Designing a minibinder against the hemin import protein HmuV

Target, the ATP-binding protein HmuV from Pseudomonadota: MSDPVLEVRGVGLRRNGRCVLDDVSLSVVAGRMTGLLGPNGAGKSTLLRVLLGLLRPDAGQVLLDGRDLSQWRRREVAHRIAYVPQGHVSLFPYAVRDVVALGRVSYTPFARAPDPAEAAIVDGALARLSISHLAARAYTDLSGGERQAVLIARALAQGGRILVLDEPETGLDYGQQQRLYALLRELADNGYAVVATTHDPLRAAVAYDHAVLLRHGRVMRDGPAMQVLDADGITRLYARGPCEGE

Starting binder, 91 residues: MSQSEVTFFLLDLFVMLDDFGVDVDNDEIYDLVAEIFEEDEYNVEAILELLHLLKVNLEDYAEKGEISKSFKRRIIKYLDNVEKKVEESSQ

Predicted structure:
Amino acid sequence: MSDPVLEVRGVGLRRNGRCVLDDVSLSVVAGRMTGLLGPNGAGKSTLLRVLLGLLRPDAGQVLLDGRDLSQWRRREVAHRIAYVPQGHVSLFPYAVRDVVALGRVSYTPFARAPDPAEAAIVDGALARLSISHLAARAYTDLSGGERQAVLIARALAQGGRILVLDEPETGLDYGQQQRLYALLRELADNGYAVVATTHDPLRAAVAYDHAVLLRHGRVMRDGPAMQVLDADGITRLYARGPCEGE
Amino acid sequence: MSQSEVTFFLLDLFVMLDDFGVDVDNDEIYDLVAEIFEEDEYNVEAILELLHLLKVNLEDYAEKGEISKSFKRRIIKYLDNVEKKVEESSQ
Repeated sequence: MSDPVLEVRGVGLRRNGRCVLDDVSLSVVAGRMTGLLGPNGAGKSTLLRVLLGLLRPDAGQVLLDGRDLSQWRRREVAHRIAYVPQGHVSLFPYAVRDVVALGRVSYTPFARAPDPAEAAIVDGALARLSISHLAARAYTDLSGGERQAVLIARALAQGGRILVLDEPETGLDYGQQQRLYALLRELADNGYAVVATTHDPLRAAVAYDHAVLLRHGRVMRDGPAMQVLDADGITRLYARGPCEGE
Repeated sequence: MSQSEVTFFLLDLFVMLDDFGVDVDNDEIYDLVAEIFEEDEYNVEAILELLHLLKVNLEDYAEKGEISKSFKRRIIKYLDNVEKKVEESSQ
């Protein structure tokens, strides 16, 4: 079995005296799709930002390839971990090619001259997702599914082998979701580590290899997705009241 | 602008700043980032305060010769554009 590429060890985090994460542990493994599930307010987004190095935990640590995340330069992290946000309307109406090129920020200065080698990497990412025909289109004019594909292409252009996705199915119709999960499966089968937040437990049970169920900032269940997302697991995860999930 | 878009923006910005020797890993910045994500969408005042702090720090770094004036000018222009968009979206 492979060692985890990204590991959360006993992470705790408090905000305004409220415990947001409480002794959270999980592992992200190459070749595996891991789903992070739980109700709103369970700490999923906070945990993603801890994994990405934007939020510093009060207790515990995050390890990237066996080294504490704090020991890495941010460029080195960006070469290993790529974040895929939801397919929301961008702040700027960039051309699709330019959105994908933002994945190269860790390799090139902020203001740079054209570089054929960089352009080839961007074009390759577009081709891999079969969206080269969209390259000149304004990102803000795309459908939700097209925008999500562009954001994944940006992550591929970044070159990292760990993908952290934030509710990637949000705003997608059924057919678009099927294509998304087929793509993520293909990436995992080619050695990528995939971790995503999701609020769809039934889809997650069949699409993901592994699931981590988070409730009130604590891991309630952690294991093979089909086993932990059975009827009992789903019911307890979303139940009202004091059930603490241990 | 969503928390997801803010996350995306901050990751790119901090890589760029760190690469050019601008400190983004101190307590003050971590505290502001935590404050940004306290609300369901994001805390507009906290983002604006972070952008202001970064502009002040960039001016100081350039005055001390720790970064080039050309780099400072480019990043401040970028931060000003982001600030304007954040203010417009909060209307």

The binder's first helix lies along a hydrophobic stretch of the target (L52, L54, Y83, P85) bordered by arginines (R49, R73, R74, R75, R154). Its second helix reaches target L54 and R56, and its fourth approaches target F110. All structures and binding outcomes here are predictions, with no experimental measurements behind them. Each mutant is built from and compared with the reference, the best design so far. Mutations always refer to the binder.

1. What do T7->V, L10->V and Y30->E do? T7 hydrogen-bonds to target R49 and rests on L54 and Y83; L10 touches target L54, and Y30 target R56. Result: The mutant is expected to reduce affinity sharply. V7 cannot hydrogen-bond and V10 scarcely reaches target L54, losses that probably outweigh E30's salt bridge to target R56.

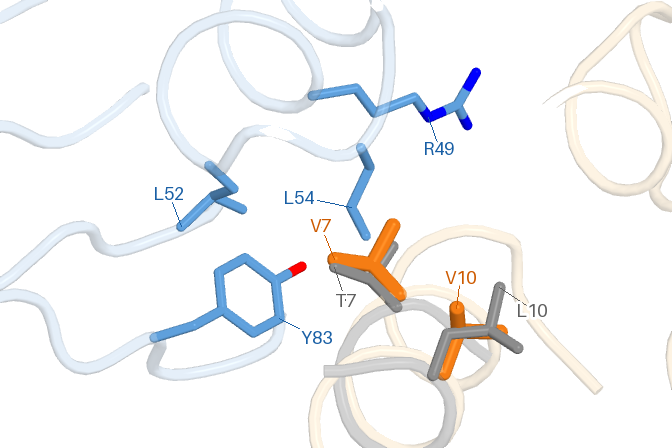
T7->V and L10->V beside target R49, L52, L54 and Y83, with old side chains gray, new ones orange and target residues blue. Dashes in these pictures mark polar contacts in a single prediction; a bond that most other predictions lack is treated as absent in the text.

2. How do F14->D, Y30->F and K85->V fare? F14 lies against target L54 and R74, Y30 against R56, and K85 against L91 and F92. Result: Strong destabilization of the complex is predicted. D14 pairs with target R74 but leaves L54, suggesting that charge cannot replace the ring. F30 keeps its contact, while V85 loses target F92.

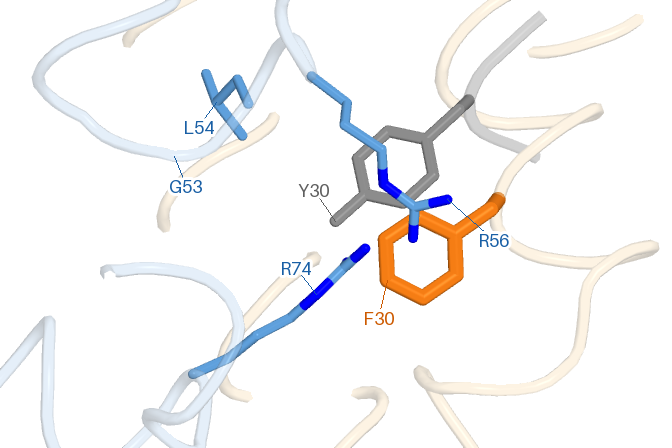
Y30->F near target G53, L54, R56 and R74.

3. What follows from L17->A, E59->D and R74->F? Of these, only binder R74 steadily touches the target, at A111. Result: Affinity is expected to fall. F74 moves to target Y94 and L102, and binder D18 loses its bond to the target R74 backbone. Shortening L17 might also loosen the binder's own packing.

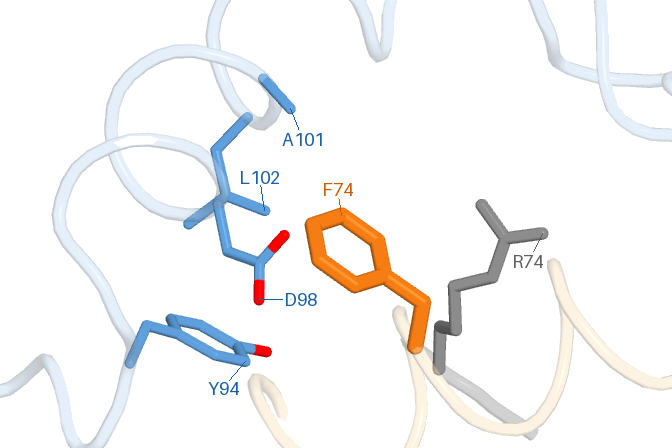
R74->F near target Y94 and L102, with the old binder overlaid on the new pose.

4. Consider S4->V, D27->E and R74->Y. S4 hydrogen-bonds to target Y83 and the Q86 backbone, D27 pairs with target R56, and binder R74 touches target A111. What happens? Result: These mutations are predicted to destabilize the complex. V4 meets target P85 and V89, and Y74 meets F110, but this packing apparently fails to repay the lost hydrogen bonds and salt bridge.

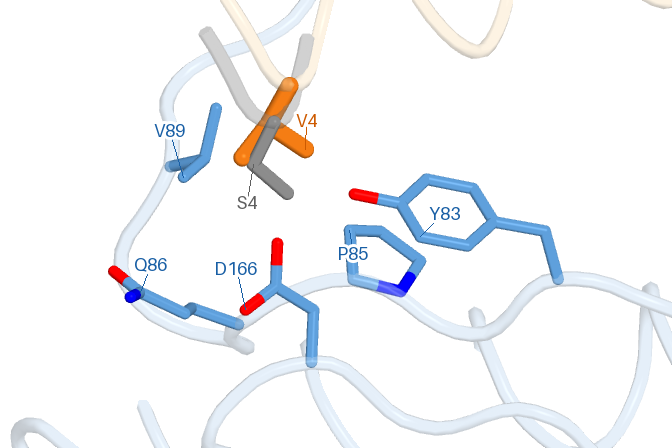
S4->V among target Y83, P85, Q86 and V89.

5. What about Q3->K, D18->E and D19->S? Q3 hydrogen-bonds to target R49, while D18 and D19 form salt bridges with target R73 and R75. Result: A large drop in affinity is expected, and no reliable binding mode emerges. Placing lysine near an arginine while removing an acid may spoil the charge match.

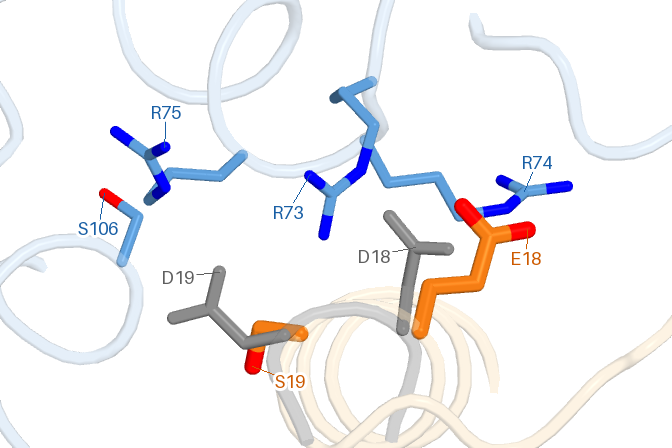
D18->E and D19->S near target R73, R74 and R75, overlaid on the earlier pose.

6. How does the complex respond to Q3->A, D19->Q and R74->F? The old residues contact target R49, R75 and A111, respectively. Result: It is predicted to be greatly destabilized. The binder shifts, with Q19 on target A78 and F74 on Y94 and L102. Binder S4 and T7 lose their hydrogen bonds, a plausible cause.

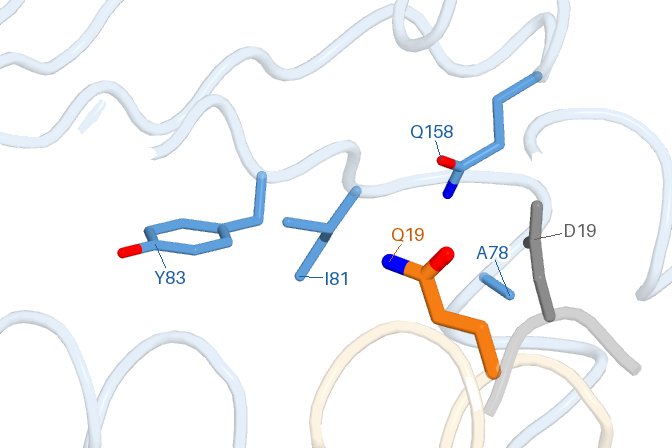
D19->Q near target A78 and Q158, with the old binder overlaid on the new pose.

7. What do F8->M, Y30->F and D40->E bring? F8 sits against target Y83, P85 and R154, Y30 touches target R56, and D40 has no steady partner. Result: The mutant is expected to enhance affinity and becomes the reference. M8 keeps the ring's contacts and adds target V89 and F92, perhaps because a flexible chain fits better. F30 adds target L54, and binder E5 gains a hydrogen bond to target S90. The mutations' separate shares are unknown.

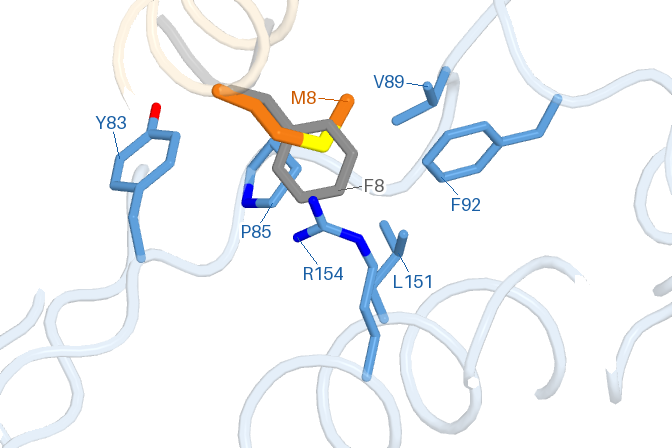
F8->M among target Y83, P85, V89, F92 and R154.

8. What is the effect of D27->E, S70->G and N81->F? D27 pairs with target R56; the others make no steady contact. Result: The prediction is a much less stable complex. E27 keeps the salt bridge and F81 grazes target L91, but the binder shifts and its S4 and E5 lose bonds. Glycine may weaken the fourth helix, though the contacts identify no clear cause.

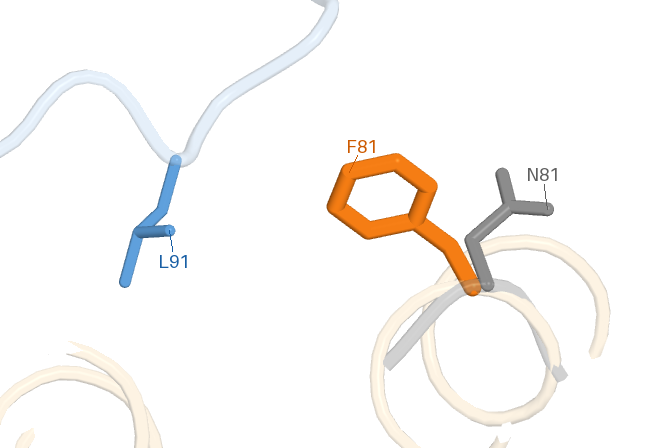
N81->F near target L91, with the old binder overlaid on the new pose.

9. How do V15->T, D19->N and F71->N compare? V15 touches target R74, A78 and S106, D19 pairs with target R75, and F71 brushes target F110. Result: They are predicted to stabilize the complex, and this mutant becomes the reference. N19 hydrogen-bonds to target R75 and the S106 backbone, T15 rests on target R75, A78 and S106, and N71 makes no steady contact. Binder D18 also gains the target R75 backbone, so a richer hydrogen-bond network may underlie the gain.

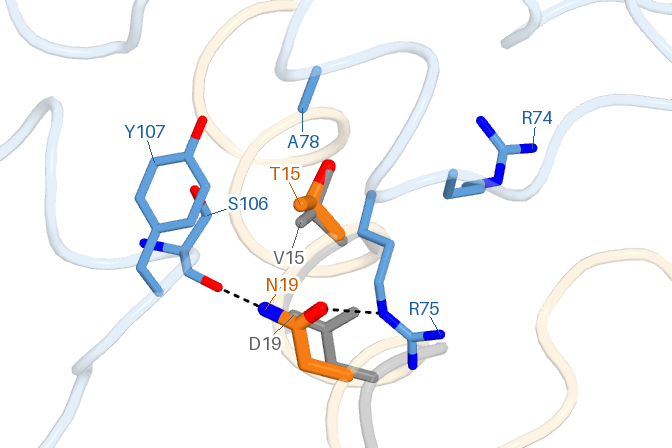
V15->T and D19->N beside target R74, R75, A78 and S106.

10. What comes of F14->E, D18->E and D31->S? F14 covers target L54 and R74, D18 binds target R73 and the R74–R75 backbone, and D31 has no steady partner. Result: Expected affinity falls steeply. E18 preserves its bonds, whereas E14 pairs with target R74 and abandons L54. As in mutant 2, uncovering that leucine looks costly.

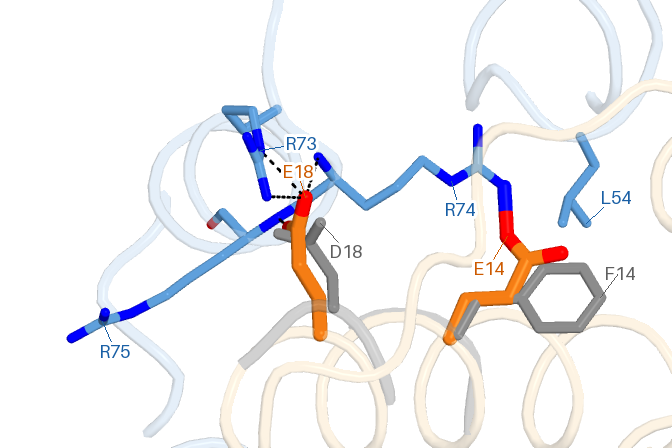
F14->E and D18->E beside target L54, R73, R74 and R75.

11. Take T7->E, M8->F and N19->Q. T7 contacts target R49, L54 and Y83, M8 lies among target Y83, P85, V89 and R154, and N19 bonds to target R75 and S106. What results? Result: Marked destabilization is predicted. The binder shifts: E7 holds only target R49, F8 moves to target Q86 and D166, and Q19 exchanges target R75 for Q158. The larger side chains may not fit the earlier arrangement together.

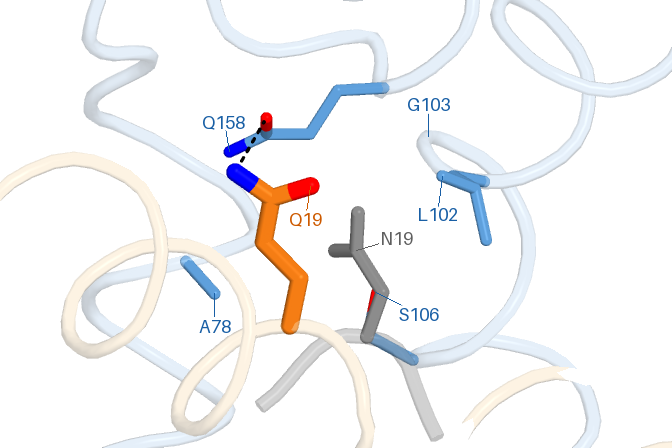
N19->Q near target A78, S106 and Q158, with the old binder overlaid on the new pose.

12. What do Q3->A, F30->Y and V33->T do? Q3 hydrogen-bonds to target R49, F30 touches target L54 and R56, and V33 touches target L54. Result: Expected affinity is essentially unchanged, and the reference stays. Y30 and T33 retain their packing, and Y30 adds a hydrogen bond to target R74. A3 hardly reaches target R49, so Q3's bond seems dispensable.

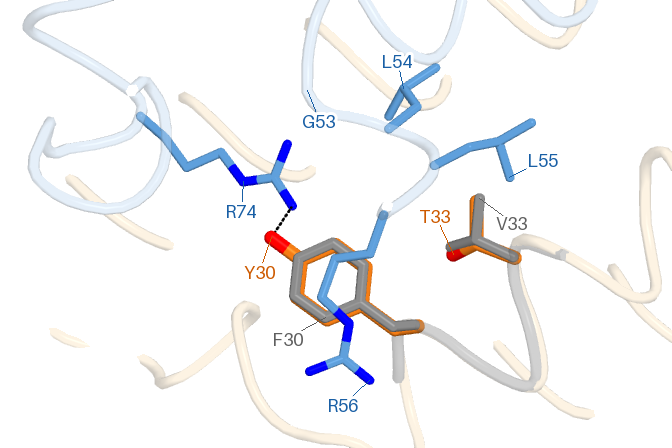
F30->Y and V33->T near target L54, R56 and R74.

13. How do L10->E, A34->G and I75->R fare? L10 rests on target L54, A34 skims target R15 and L55, and I75 touches target F110. Result: The mutant is expected to reduce affinity greatly, and its placement is uncertain. Charges at two hydrophobic contacts, plus a helix glycine, are all plausible causes.

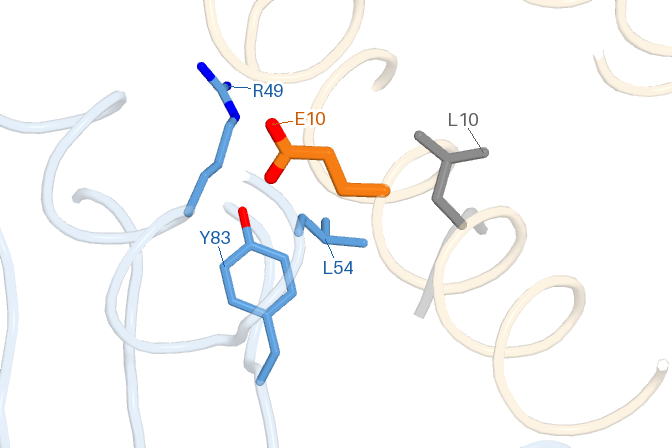
L10->E near target R49, L54 and Y83, overlaid on the earlier pose.

14. What follows from Q3->A, T7->E and E38->A? Q3 and T7 hydrogen-bond to target R49, and E38 to target N16. Result: Predicted stability holds level, so the reference remains. E7 forms a salt bridge with target R49, bonds to Y83 and still touches L54, while A38 meets target R15. E7's closeness to the like-charged target D166 may offset its gains.

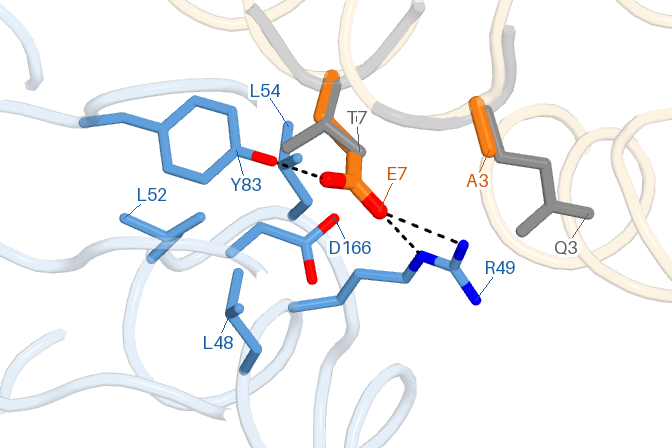
T7->E and Q3->A near target R49, L54, Y83 and D166.

15. What about T7->E, M8->F and K85->A? T7 and M8 both lie against target Y83 and its neighbours, while K85 just reaches target S90. Result: The complex is predicted to be far less stable. The binder shifts, leaving E7 with only target R49 and F8 with Q86, while A85 has no steady contact. Since E7 is tolerated beside M8 in mutant 14, suspicion falls on F8, at least alongside E7.

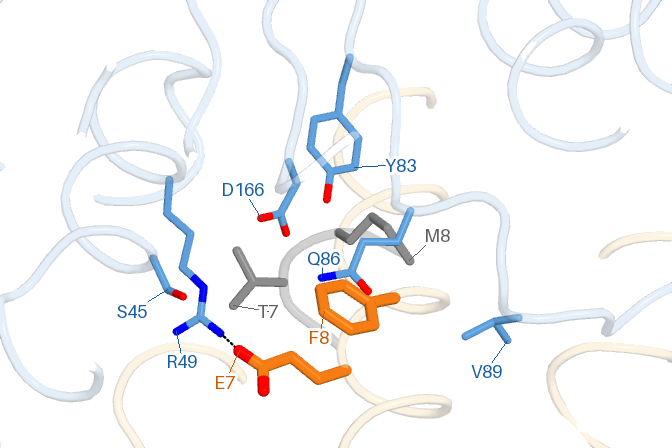
M8->F and T7->E near target R49, Y83 and Q86, with the old binder overlaid on the new pose.

16. What is the effect of M1->F, D18->E and E38->Q? M1 grazes target S90, D18 binds the target R73–R75 segment, and E38 bonds to target N16. Result: Lower affinity is expected. E18 and Q38 keep their bonds and F1 reaches target L91, so the mutated residues offer little explanation. Binder S4, E5 and M8 each lose a contact, which may matter more.

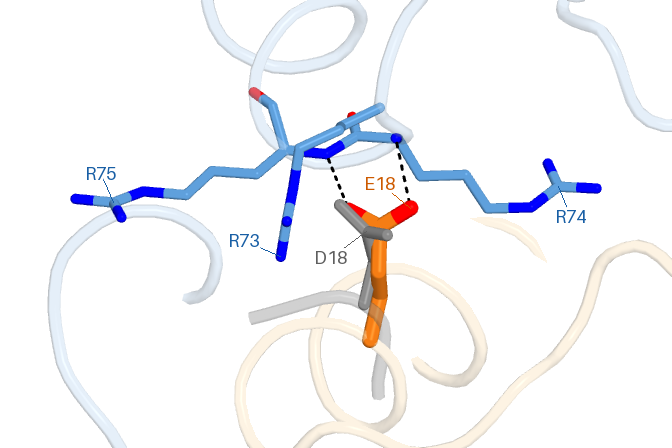
D18->E beside target R73, R74 and R75.

17. How do L11->F, D18->S and G21->D compare? L11 touches target L52, L54 and Y83, D18 pairs with target R73, and G21 has no steady partner. Result: No clear change in affinity is expected, and the reference stands. F11 settles against target L52, V77 and A78. S18 keeps a bond to the target R74 backbone, while D21 takes over the R73 salt bridge, probably compensating.

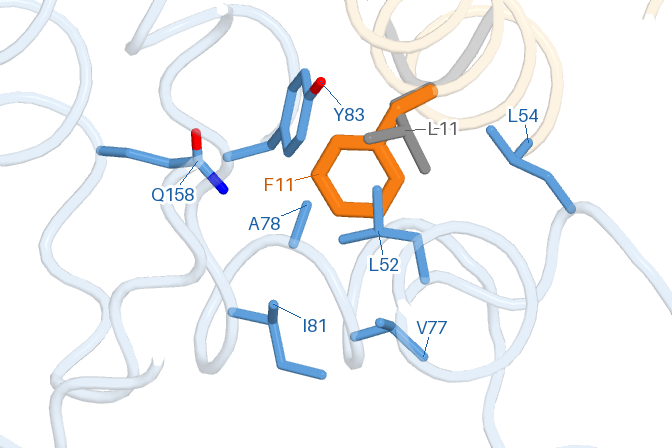
L11->F among target L52, L54, V77, A78 and Y83.

18. What do E5->D, T7->K and F20->Q bring? E5 hydrogen-bonds to target S90, T7 to target R49, and F20 lies on target P109 and F110. Result: Severe destabilization is predicted, with no dependable pose. Lysine may repel target R49, the shorter acid may miss S90, and glutamine gives up aromatic packing.

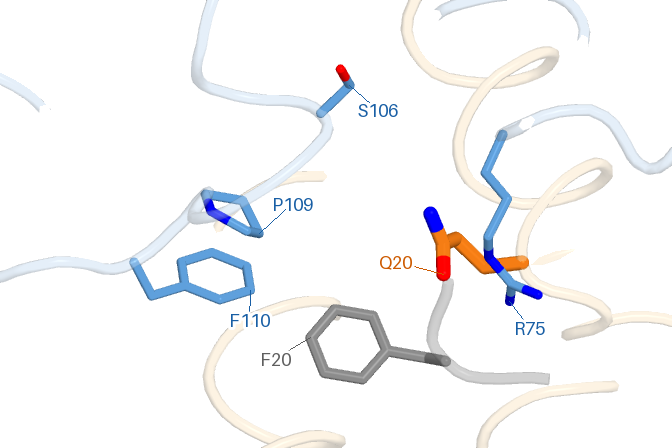
F20->Q near target P109 and F110, overlaid on the earlier pose.

The best design is mutant 9, which carries F8->M, V15->T, D19->N, Y30->F, D40->E and F71->N. Its interface is confidently modelled, and it is expected to bind more tightly than the start.

Final sequence: MSQSEVTMFLLDLFTMLDNFGVDVDNDEIFDLVAEIFEEEEYNVEAILELLHLLKVNLEDYAEKGEISKSNKRRIIKYLDNVEKKVEESSQ

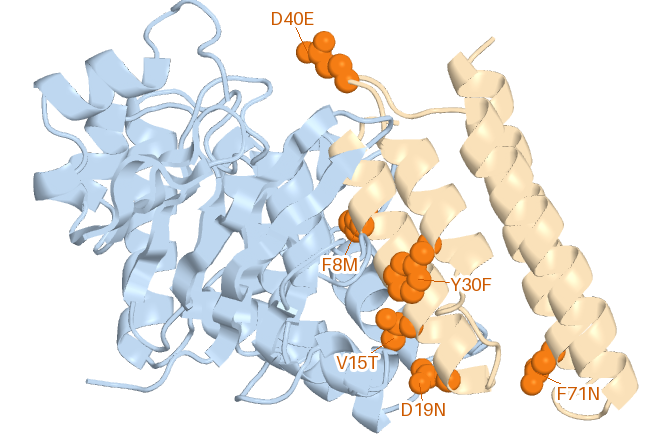
The final complex, with the target pale blue, the binder pale orange and the changed side chains as orange spheres.

The predictions favor a first helix with a hydrophobic middle and polar anchors. Binder L10, L11, F14, F30 and V33 cover target L54, M8 fits against target Y83 and P85, and M16, F20 and I75 meet target F110. At one end, binder S4 and E5 supply hydrogen bonds, and position 7 suits threonine or, beside M8, glutamate. At the other, T15 and N19 suit target R75 and S106. Binder acids D12, D18, D25 and D27 pair with target R154, R73, R74 and R56, respectively.

Because mutations come in groups, the warnings are inferences. The predictions disfavor acids at binder positions 10 and 14, lysine facing target R49, phenylalanine at 8 beside E7, aromatics at 74, and lengthening residues 18, 19 or 27. New salt bridges do not appear to repay lost hydrophobic cover.